An aspartate, its negative charge set among aromatic rings and threonines, is the most distinctive residue of this site on a hotdog fold thioesterase from Alphaproteobacteria. The protein, or possibly one domain of it, was the target for a helical minibinder of 81 residues. Nothing was tested at the bench: all structures and all effects on binding were computed.

Target sequence: MSRMPSLAEVNAFFEEAFPGSGARPVITGMREDEAVARLEAGPQHLRPGNYVSGPTQMSLADTVTYVAIFTRIGITPMTVTTSLNMTFLRPLIADVVIAKASLLTLGRTLAVAEVEIRGEDSARPASHAVVTYAIPRKD

Starting binder sequence: SMEKMARKMFKAFLYELKRSGLKSKEELEQQLKNFFEFLGDFYFFRLYGKDKKKIEKELKKTEKKFEKEFKKFEKEYLKNN

Predicted structure:
């Protein structure tokens, strides 16, 4: 139950959630309290000028936080993000977006993560988020 | 809730669209289509394991609300641009 899932298990979970979509995130890294997601941006992720949209960055922050939580408690479908505090530091112009989550805390009912989002070829984050999740009860 | 998050995303979408420099109704409608495709992906990802029919119903209900709000935004936007 508390064994960390493999990349293959997590990506299979995502593939079942988004069957056949070529525009879904792929989880490319996992270790205790950390997760990395990669997204090839398609038309639904872009705003005019080919900037990666705010909604896309918000969704990535939410997704990669899920995976960071999975590293501690296993694959657990979650229903509620209780807070997402997003700071957009600079425009994100990239064909490929990288999001990295690090758990700041994991309690019985609450998880908090820090997320940085950047273009694949950029060293500096385009945005930063603090994401808070309610953890579903096991009973 | 899913609707709470979806609304945050919609507000960010409108904010960005307001600053997009787009001039035509056709371009605005294409951006809304792109946003709804994204929103669908988000709903199905976040509600994995739940009744697919219920997810689709909830998504369509949310899209109707956003489309109604978008028509108001679009009218004002085209008037000012």
């Amino acid at each position: 139950m508390s064994r960390m899932p493999s990349l293959a298990e997590v990506n299979a979970f995502f593939e079942e959630a988004f069957p056949g979509s070529g525009a879904r995130p792929v989880i490319t890294g996992m270790r205790e309290d950390e997760a990395v997601a990669r997204l090839e941006a398609g038309p639904q992720h872009l705003r005019p000028g080919n900037y990666v949209s705010g909604p896309t960055q918000m969704s990535l922050a939410d997704t990669v936080t899920y995976v960071a939580i999975f590293t501690r408690i296993g694959i657990t479908p979650m229903t509620v993000t209780t807070s997402l505090n997003m700071t957009f530091l600079r425009p994100l112009i990239a064909d490929v977006v990288i999001a990295k989550a690090s758990l700041l805390t994991l309690g019985r009912t609450l998880a908090v993560a820090e997320v940085e989002i950047r273009g694949e070829d950029s060293a500096r984050p385009a945005s930063h988020a603090v994401v808070t999740y309610a953890i579903p009860r096991k009973d | 809730s899913m609707e709470k998050m979806a609304r945050k995303m919609f507000k960010a979408f409108l904010y960005e669209l307001k600053r997009s420099g787009l001039k035509s109704k056709e371009e605005l409608e294409q951006q809304l289509k792109n946003f709804f495709e994204f929103l669908g992906d988000f709903y199905f990802f976040r509600l994995y394991g739940k009744d697919k029919k219920k997810i689709e119903k909830e998504l369509k209900k949310t899209e109707k609300k956003f489309e109604k709000e978008f028509k108001k935004f679009e009218k004002e936007y085209l008037k000012n641009n």

The aspartate, target Asp62, formed a salt bridge with Arg46 of the binder's second helix. Nearby, binder Phe45 lay against target Phe14, Phe18, Thr63 and Tyr66. Binder Met9, Ala12, Phe35 and Phe38 surrounded target Pro55, and binder Glu16 hydrogen-bonded to the backbone of target Gly54. Each variant was compared with the reference, the best design up to that point, initially the starting sequence. Edited residues always belong to the binder.

The first variant, Lys50 to Gln, ranked far worse. Lys50 sat in the loop after the second helix and had no lasting contact with the target. Removing its positive charge nevertheless left the complex without a reliable placement, a result the contacts did not explain.

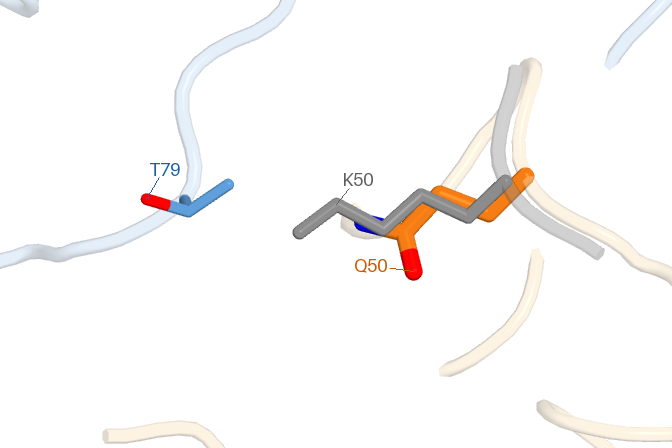
Lys50 to Gln near target Thr79, overlaid on the reference pose, with the old side chain gray, the new one orange and target residues blue. Throughout, dashed lines are the polar contacts of just the one model drawn; the text goes by what most predictions agree on, which may be fewer bonds.

Tyr48 to Lys, in the same loop, was computed to be strongly unfavorable. The tyrosine had rested against target Phe13, Glu16 and Ala17 and hydrogen-bonded to that glutamate. Lysine could in principle pair with the acid, but no dependable complex emerged. In this background, the broad aromatic ring may have been needed to steady the loop.

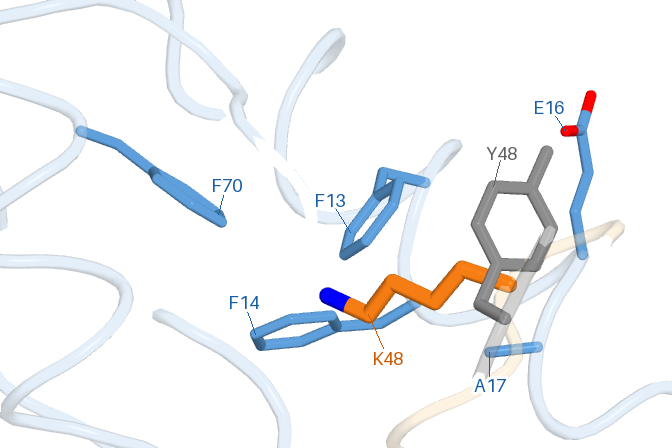
Tyr48 to Lys, overlaid on the reference pose, beside target Phe13, Glu16 and Ala17.

With Arg46 to Ser, predicted affinity decreased sharply. Besides bridging to target Asp62, the arginine had lain against Tyr66 and Tyr133 and hydrogen-bonded to Thr81 and the Met78 backbone. Serine is uncharged and probably too short to reach these partners, and the binder's position became uncertain.

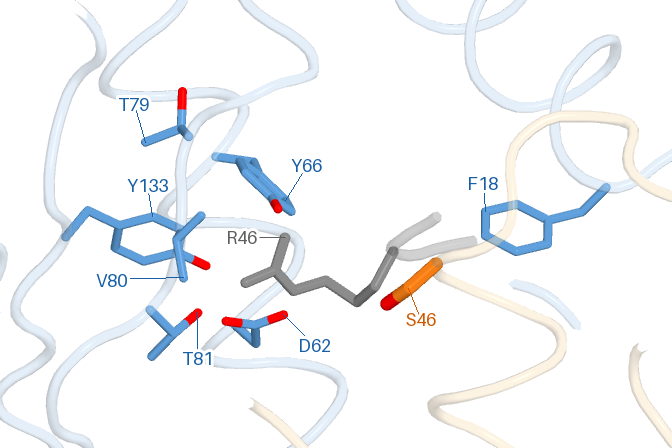
Arg46 to Ser among target Asp62, Tyr66, Thr81 and Tyr133.

Phe13 to Met, in the first helix, was heavily disfavored by the calculation. The ring had only grazed target Pro55, yet the methionine variant found no settled position. So marginal a contact hardly accounted for this; perhaps the ring supported the binder's own fold.

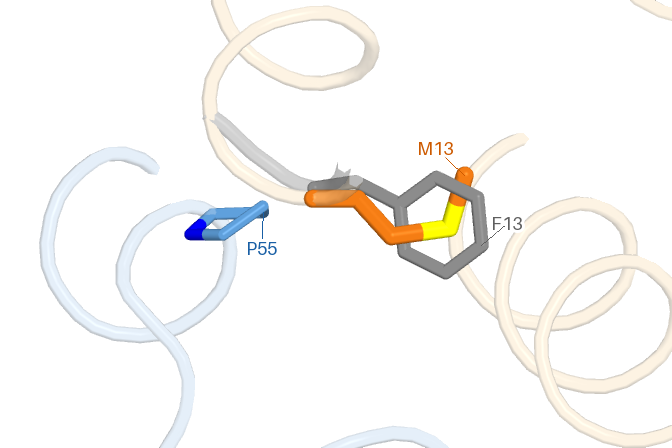
Phe13 to Met near target Pro55, overlaid on the reference pose.

Arg46 to Glu ranked far below the reference. The edit replaced the positive partner of target Asp62 with a second negative charge, and no trustworthy arrangement was found. Repulsion was plausible, although serine had shown that losing the arginine could be enough.

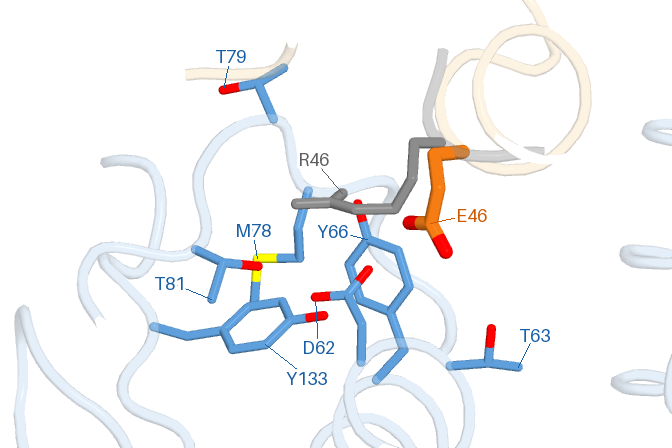
Arg46 to Glu, overlaid on the reference pose, with target Asp62, Tyr66 and Tyr133.

Ala12 to Tyr brought a large decrease in predicted affinity. The alanine's methyl group, on the first helix, had fitted against target Pro55 and Met58. The tyrosine variant could not be placed reliably, which suggested that the helix approached the target too closely here to admit a ring.

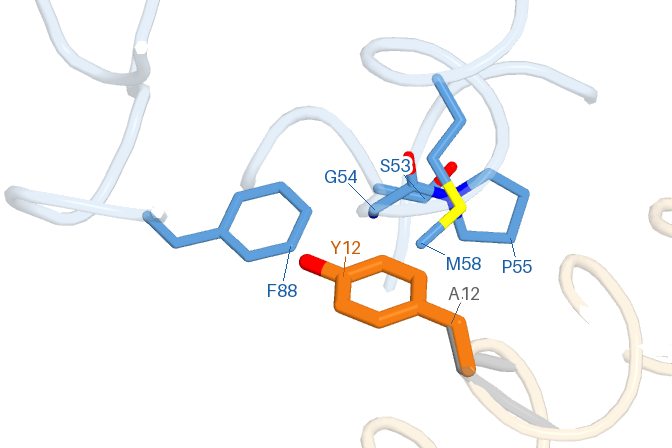
Ala12 to Tyr, overlaid on the reference pose, near target Gly54, Pro55 and Met58.

Tyr48 to Gln was strongly disfavored by the calculation. An amide might have replaced the hydrogen bond to target Glu16, but offered less surface to target Phe13 and Ala17. The binding geometry was left unresolved, again suggesting that the starting design depended on this ring.

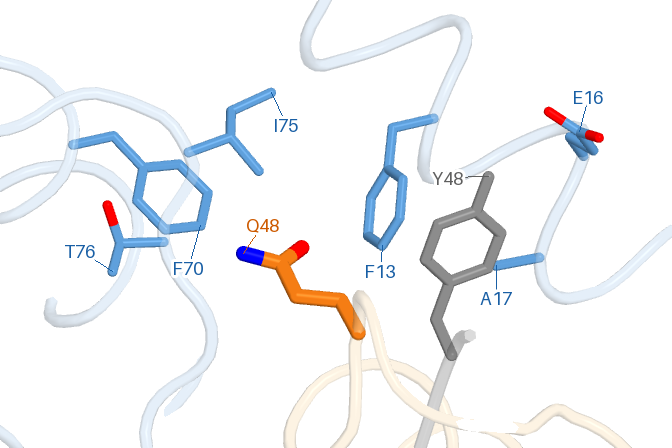
Tyr48 to Gln beside target Phe13, Glu16 and Ala17.

Phe38 to Tyr was computed to be highly unfavorable. On the second helix, the phenylalanine had nestled among target Gln44, Pro55, Thr56 and Ser59. Adding just a hydroxyl left no credible complex. The space may have been too tight, or the hydroxyl may have been buried without a partner.

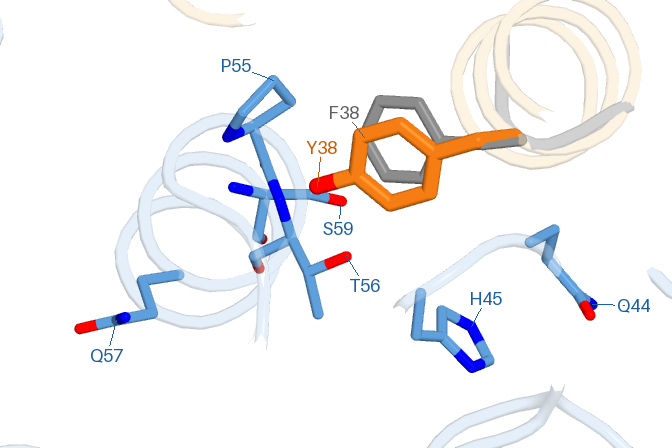
Phe38 to Tyr, overlaid on the reference pose, among target Gln44, Pro55, Thr56 and Ser59.

The next variant combined Tyr48 to Lys with Lys50 to Gln, and ranked much worse. It kept the loop's net charge but gave up the ring that had met target Phe13, Glu16 and Ala17. As with either edit alone, the binder had no well-defined position.

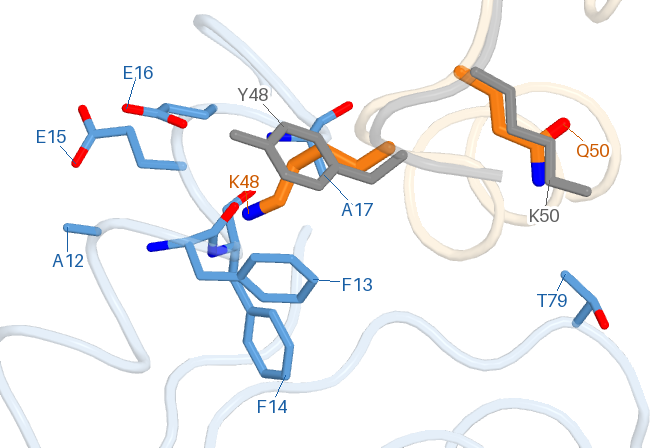
Tyr48 to Lys and Lys50 to Gln, overlaid on the reference pose, with target Phe13, Glu16 and Thr79.

For Gln31 to Glu, predicted affinity decreased steeply. This glutamine of the second helix had touched Pro48 in a target loop. Glutamate has almost the same shape, so the poorly determined complex pointed to its charge, which would be costly to shield from water against a proline.

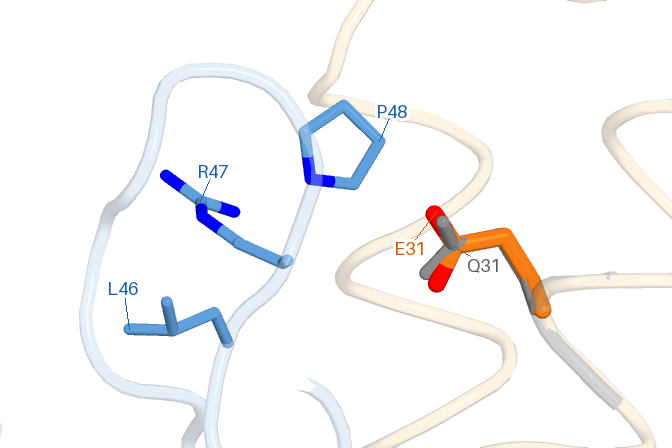
Gln31 to Glu, overlaid on the reference pose, beside target Leu46, Arg47 and Pro48.

Glu37 to Arg together with Arg46 to Glu was computed to be very unfavorable. Glu37, on the second helix, had only brushed target Gln44. Exchanging the charges preserved their sum but took the positive one away from target Asp62, and no reliable complex resulted. Since Glu46 alone had fared similarly, little could be learned about Arg37.

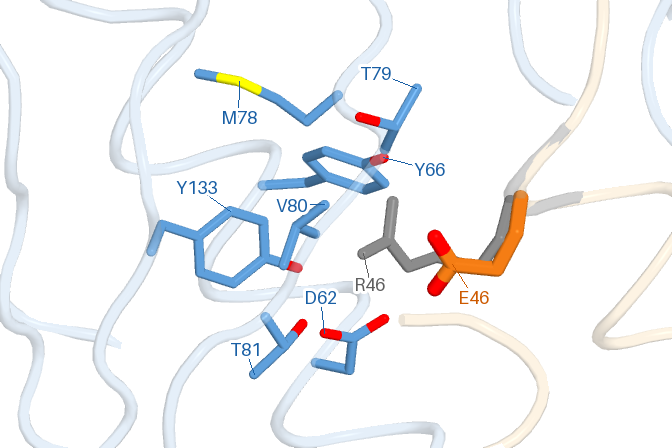
Arg46 to Glu, one of this variant's two edits, with target Asp62, Thr81 and Tyr133.

Arg46 to Leu ranked far worse. Leucine could in principle lie against target Tyr66 and Tyr133, but its side chain can form neither a salt bridge nor hydrogen bonds. The binder's placement was doubtful, suggesting that nonpolar contact could not replace the arginine's polar network.

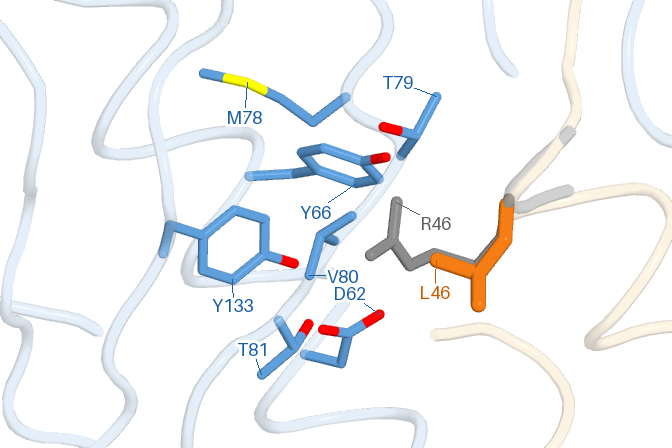
Arg46 to Leu, overlaid on the reference pose, among target Asp62, Tyr66 and Tyr133.

Pairing Leu22 to Glu with Arg46 to Leu greatly decreased predicted affinity. Leu22, in the loop between the first two helices, had covered part of target Pro48. A charge seemed ill suited there, but Leu46 alone was sufficient to explain the unsettled complex.

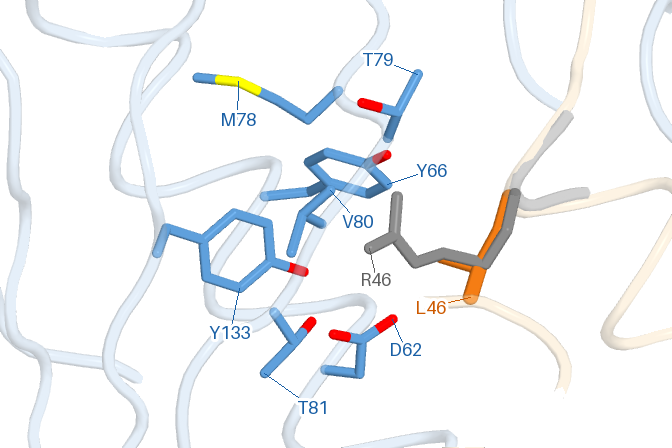
Arg46 to Leu from this pair, overlaid on the reference pose, near target Asp62, Thr81 and Tyr133.

Ser20 to Leu was markedly disfavored by the calculation. The serine, in that same loop, had also touched target Pro48. Although leucine generally suits a proline surface, no convincing arrangement appeared. The larger side chain may have crowded the contact or distorted the turn.

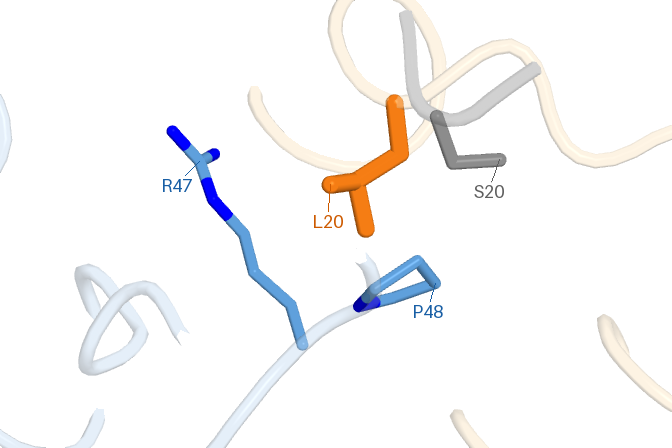
Ser20 to Leu beside target Arg47 and Pro48.

A variant with Phe13 to His and Arg46 to Leu ranked well below the reference. It put a more polar ring at the fringe of target Pro55 and removed the salt bridge to target Asp62. The complex was again ill defined, and the histidine's effect could not be separated from the leucine's.

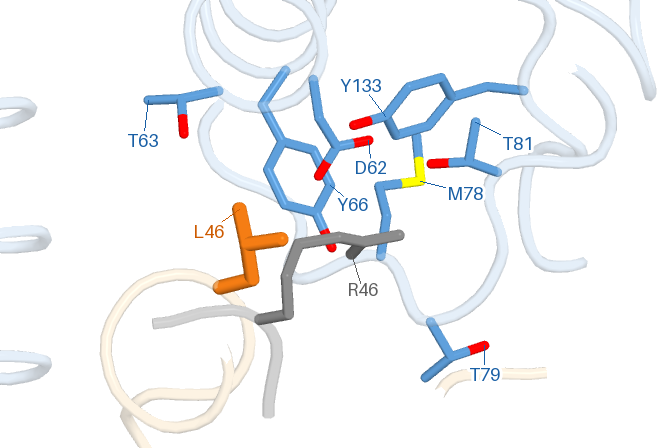
Arg46 to Leu from this variant, overlaid on the reference pose, with target Asp62, Thr63 and Tyr66.

Phe38 to Met together with Tyr48 to Lys was computed to be strongly favorable, and became the reference. Met38 kept the contacts with target Gln44 and Pro55 but not those with Thr56 and Ser59, while Lys48 retained only the contact with target Phe13. Elsewhere, binder Glu16 gained a salt bridge to target Arg47, binder Arg46 gained a hydrogen bond to target Tyr133, and binder Phe45 lost touch with target Tyr66.

Because Lys48 alone had been disfavored, adding Met38 made the difference in that background. A slimmer, flexible side chain may have let the helices settle more comfortably, which would also fit the result with the bulkier Tyr38. Met38 was never tried alone, so whether it needed the lysine remained unknown.

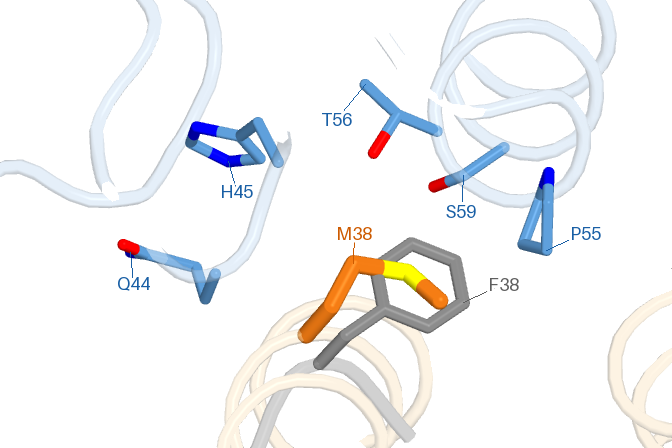
Phe38 to Met, one of this variant's two edits, among target Gln44, Pro55, Thr56 and Ser59.

With Met38 and Lys48 carried forward, Phe35 to Tyr plus Arg46 to Leu sharply decreased predicted affinity. Phe35, on the second helix, had leaned against target Pro55, and Arg46 had engaged target Asp62 and Tyr133. No secure placement was found. Loss of the arginine was the likely cause, though the added hydroxyl could have contributed.

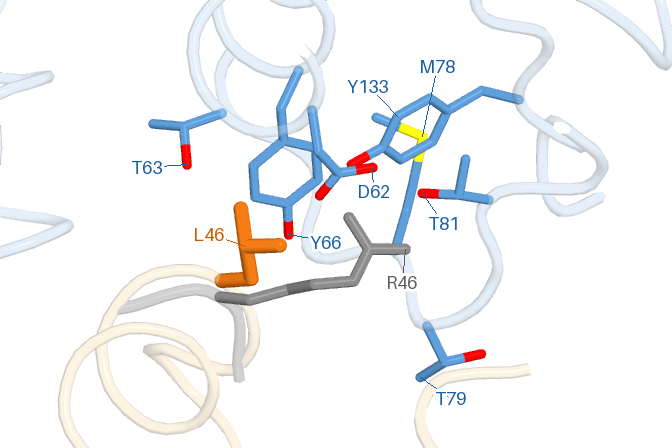
Arg46 to Leu from this variant, overlaid on the reference pose, beside target Asp62, Tyr66 and Tyr133.

Lys50 to Gln, now made alongside Met38 and Lys48, ranked better and was kept in the new reference. Neither side chain at position 50 held a persistent target contact. However, binder Lys48 gained a salt bridge to target Glu16, and binder Arg46 a hydrogen bond to the backbone of target Thr79. Removing a neighboring positive charge may have helped Lys48 settle. The same edit had been disfavored in both backgrounds containing Phe38, so its predicted benefit depended on context.

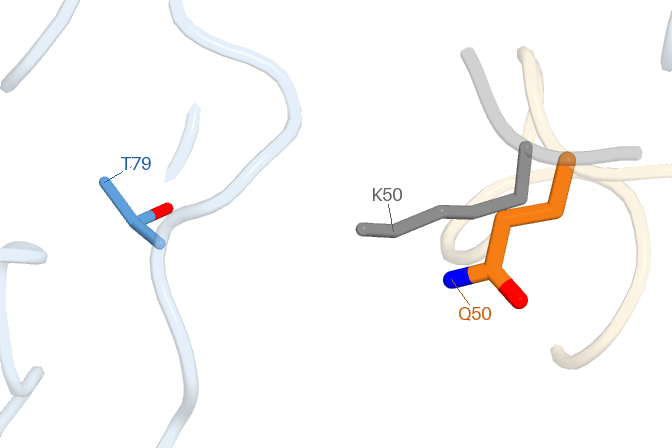
Lys50 to Gln near target Thr79.

Leu17 to Phe combined with Asn34 to Gly was strongly disfavored by the calculation, and the reference stood. Leu17, on the first helix, had just reached target Pro48, while Asn34, on the second, had lain against target Pro43 and Gln44. The variant had no dependable binding geometry. Glycine removes a side chain and tends to loosen a helix, and phenylalanine adds bulk, so either could have been responsible.

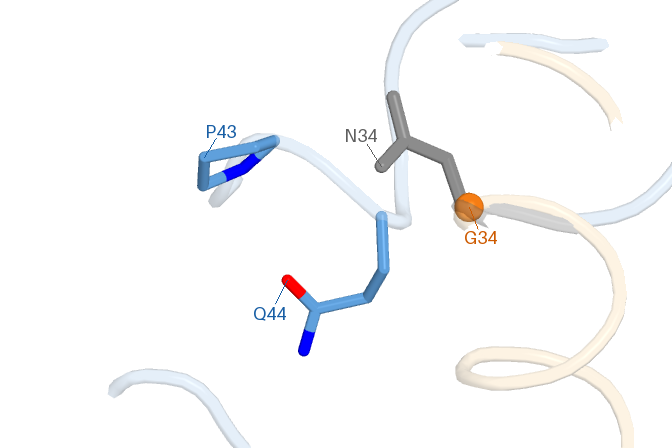
Asn34 to Gly, one of this variant's two edits, overlaid on the reference pose beside target Pro43 and Gln44.

The best design overall carried Phe38 to Met, Tyr48 to Lys and Lys50 to Gln. It ranked far better than the start, and its interface was modelled with confidence. In that model, binder Lys8 also hydrogen-bonded to the backbone of target Leu84, binder Phe42 met target Ser59 and Asp62, and binder Lys48 lay along target Phe13, Phe14 and Glu16.

Final binder sequence: SMEKMARKMFKAFLYELKRSGLKSKEELEQQLKNFFEMLGDFYFFRLKGQDKKKIEKELKKTEKKFEKEFKKFEKEYLKNN

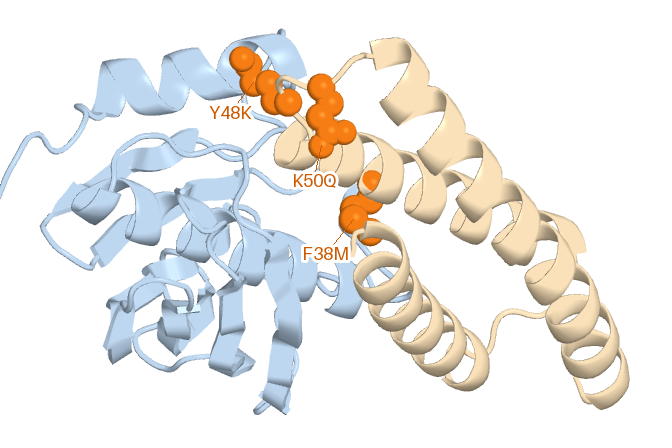
The whole final complex, with the target pale blue, the binder pale orange and the side chains that differ from the start as orange spheres.

For this target, the predictions favored above all an arginine at binder position 46, pairing with target Asp62, lying against its Tyr66 and Tyr133, and hydrogen-bonding to its Thr79, Thr81 and Tyr133. Short, acidic and nonpolar replacements were all disfavored. Around target Pro55, they favored a snug nonpolar surface, with a small residue at binder position 12 and a flexible methionine at 38; tyrosine was disfavored at both. Binder Met5, Met9, Glu16 and Phe45 also carried the interface, although they were never varied.

Near target Pro48, the predictions favored keeping binder Ser20 small and Gln31 neutral. They also favored retaining binder Phe13 despite its marginal contact. Beside target Phe13 and Glu16, they favored binder Lys48 with a neutral Gln50, but only when Met38 was present. With Phe38, the calculation preferred the original Tyr48 and Lys50, so these loop edits were best judged together with the helix that preceded them.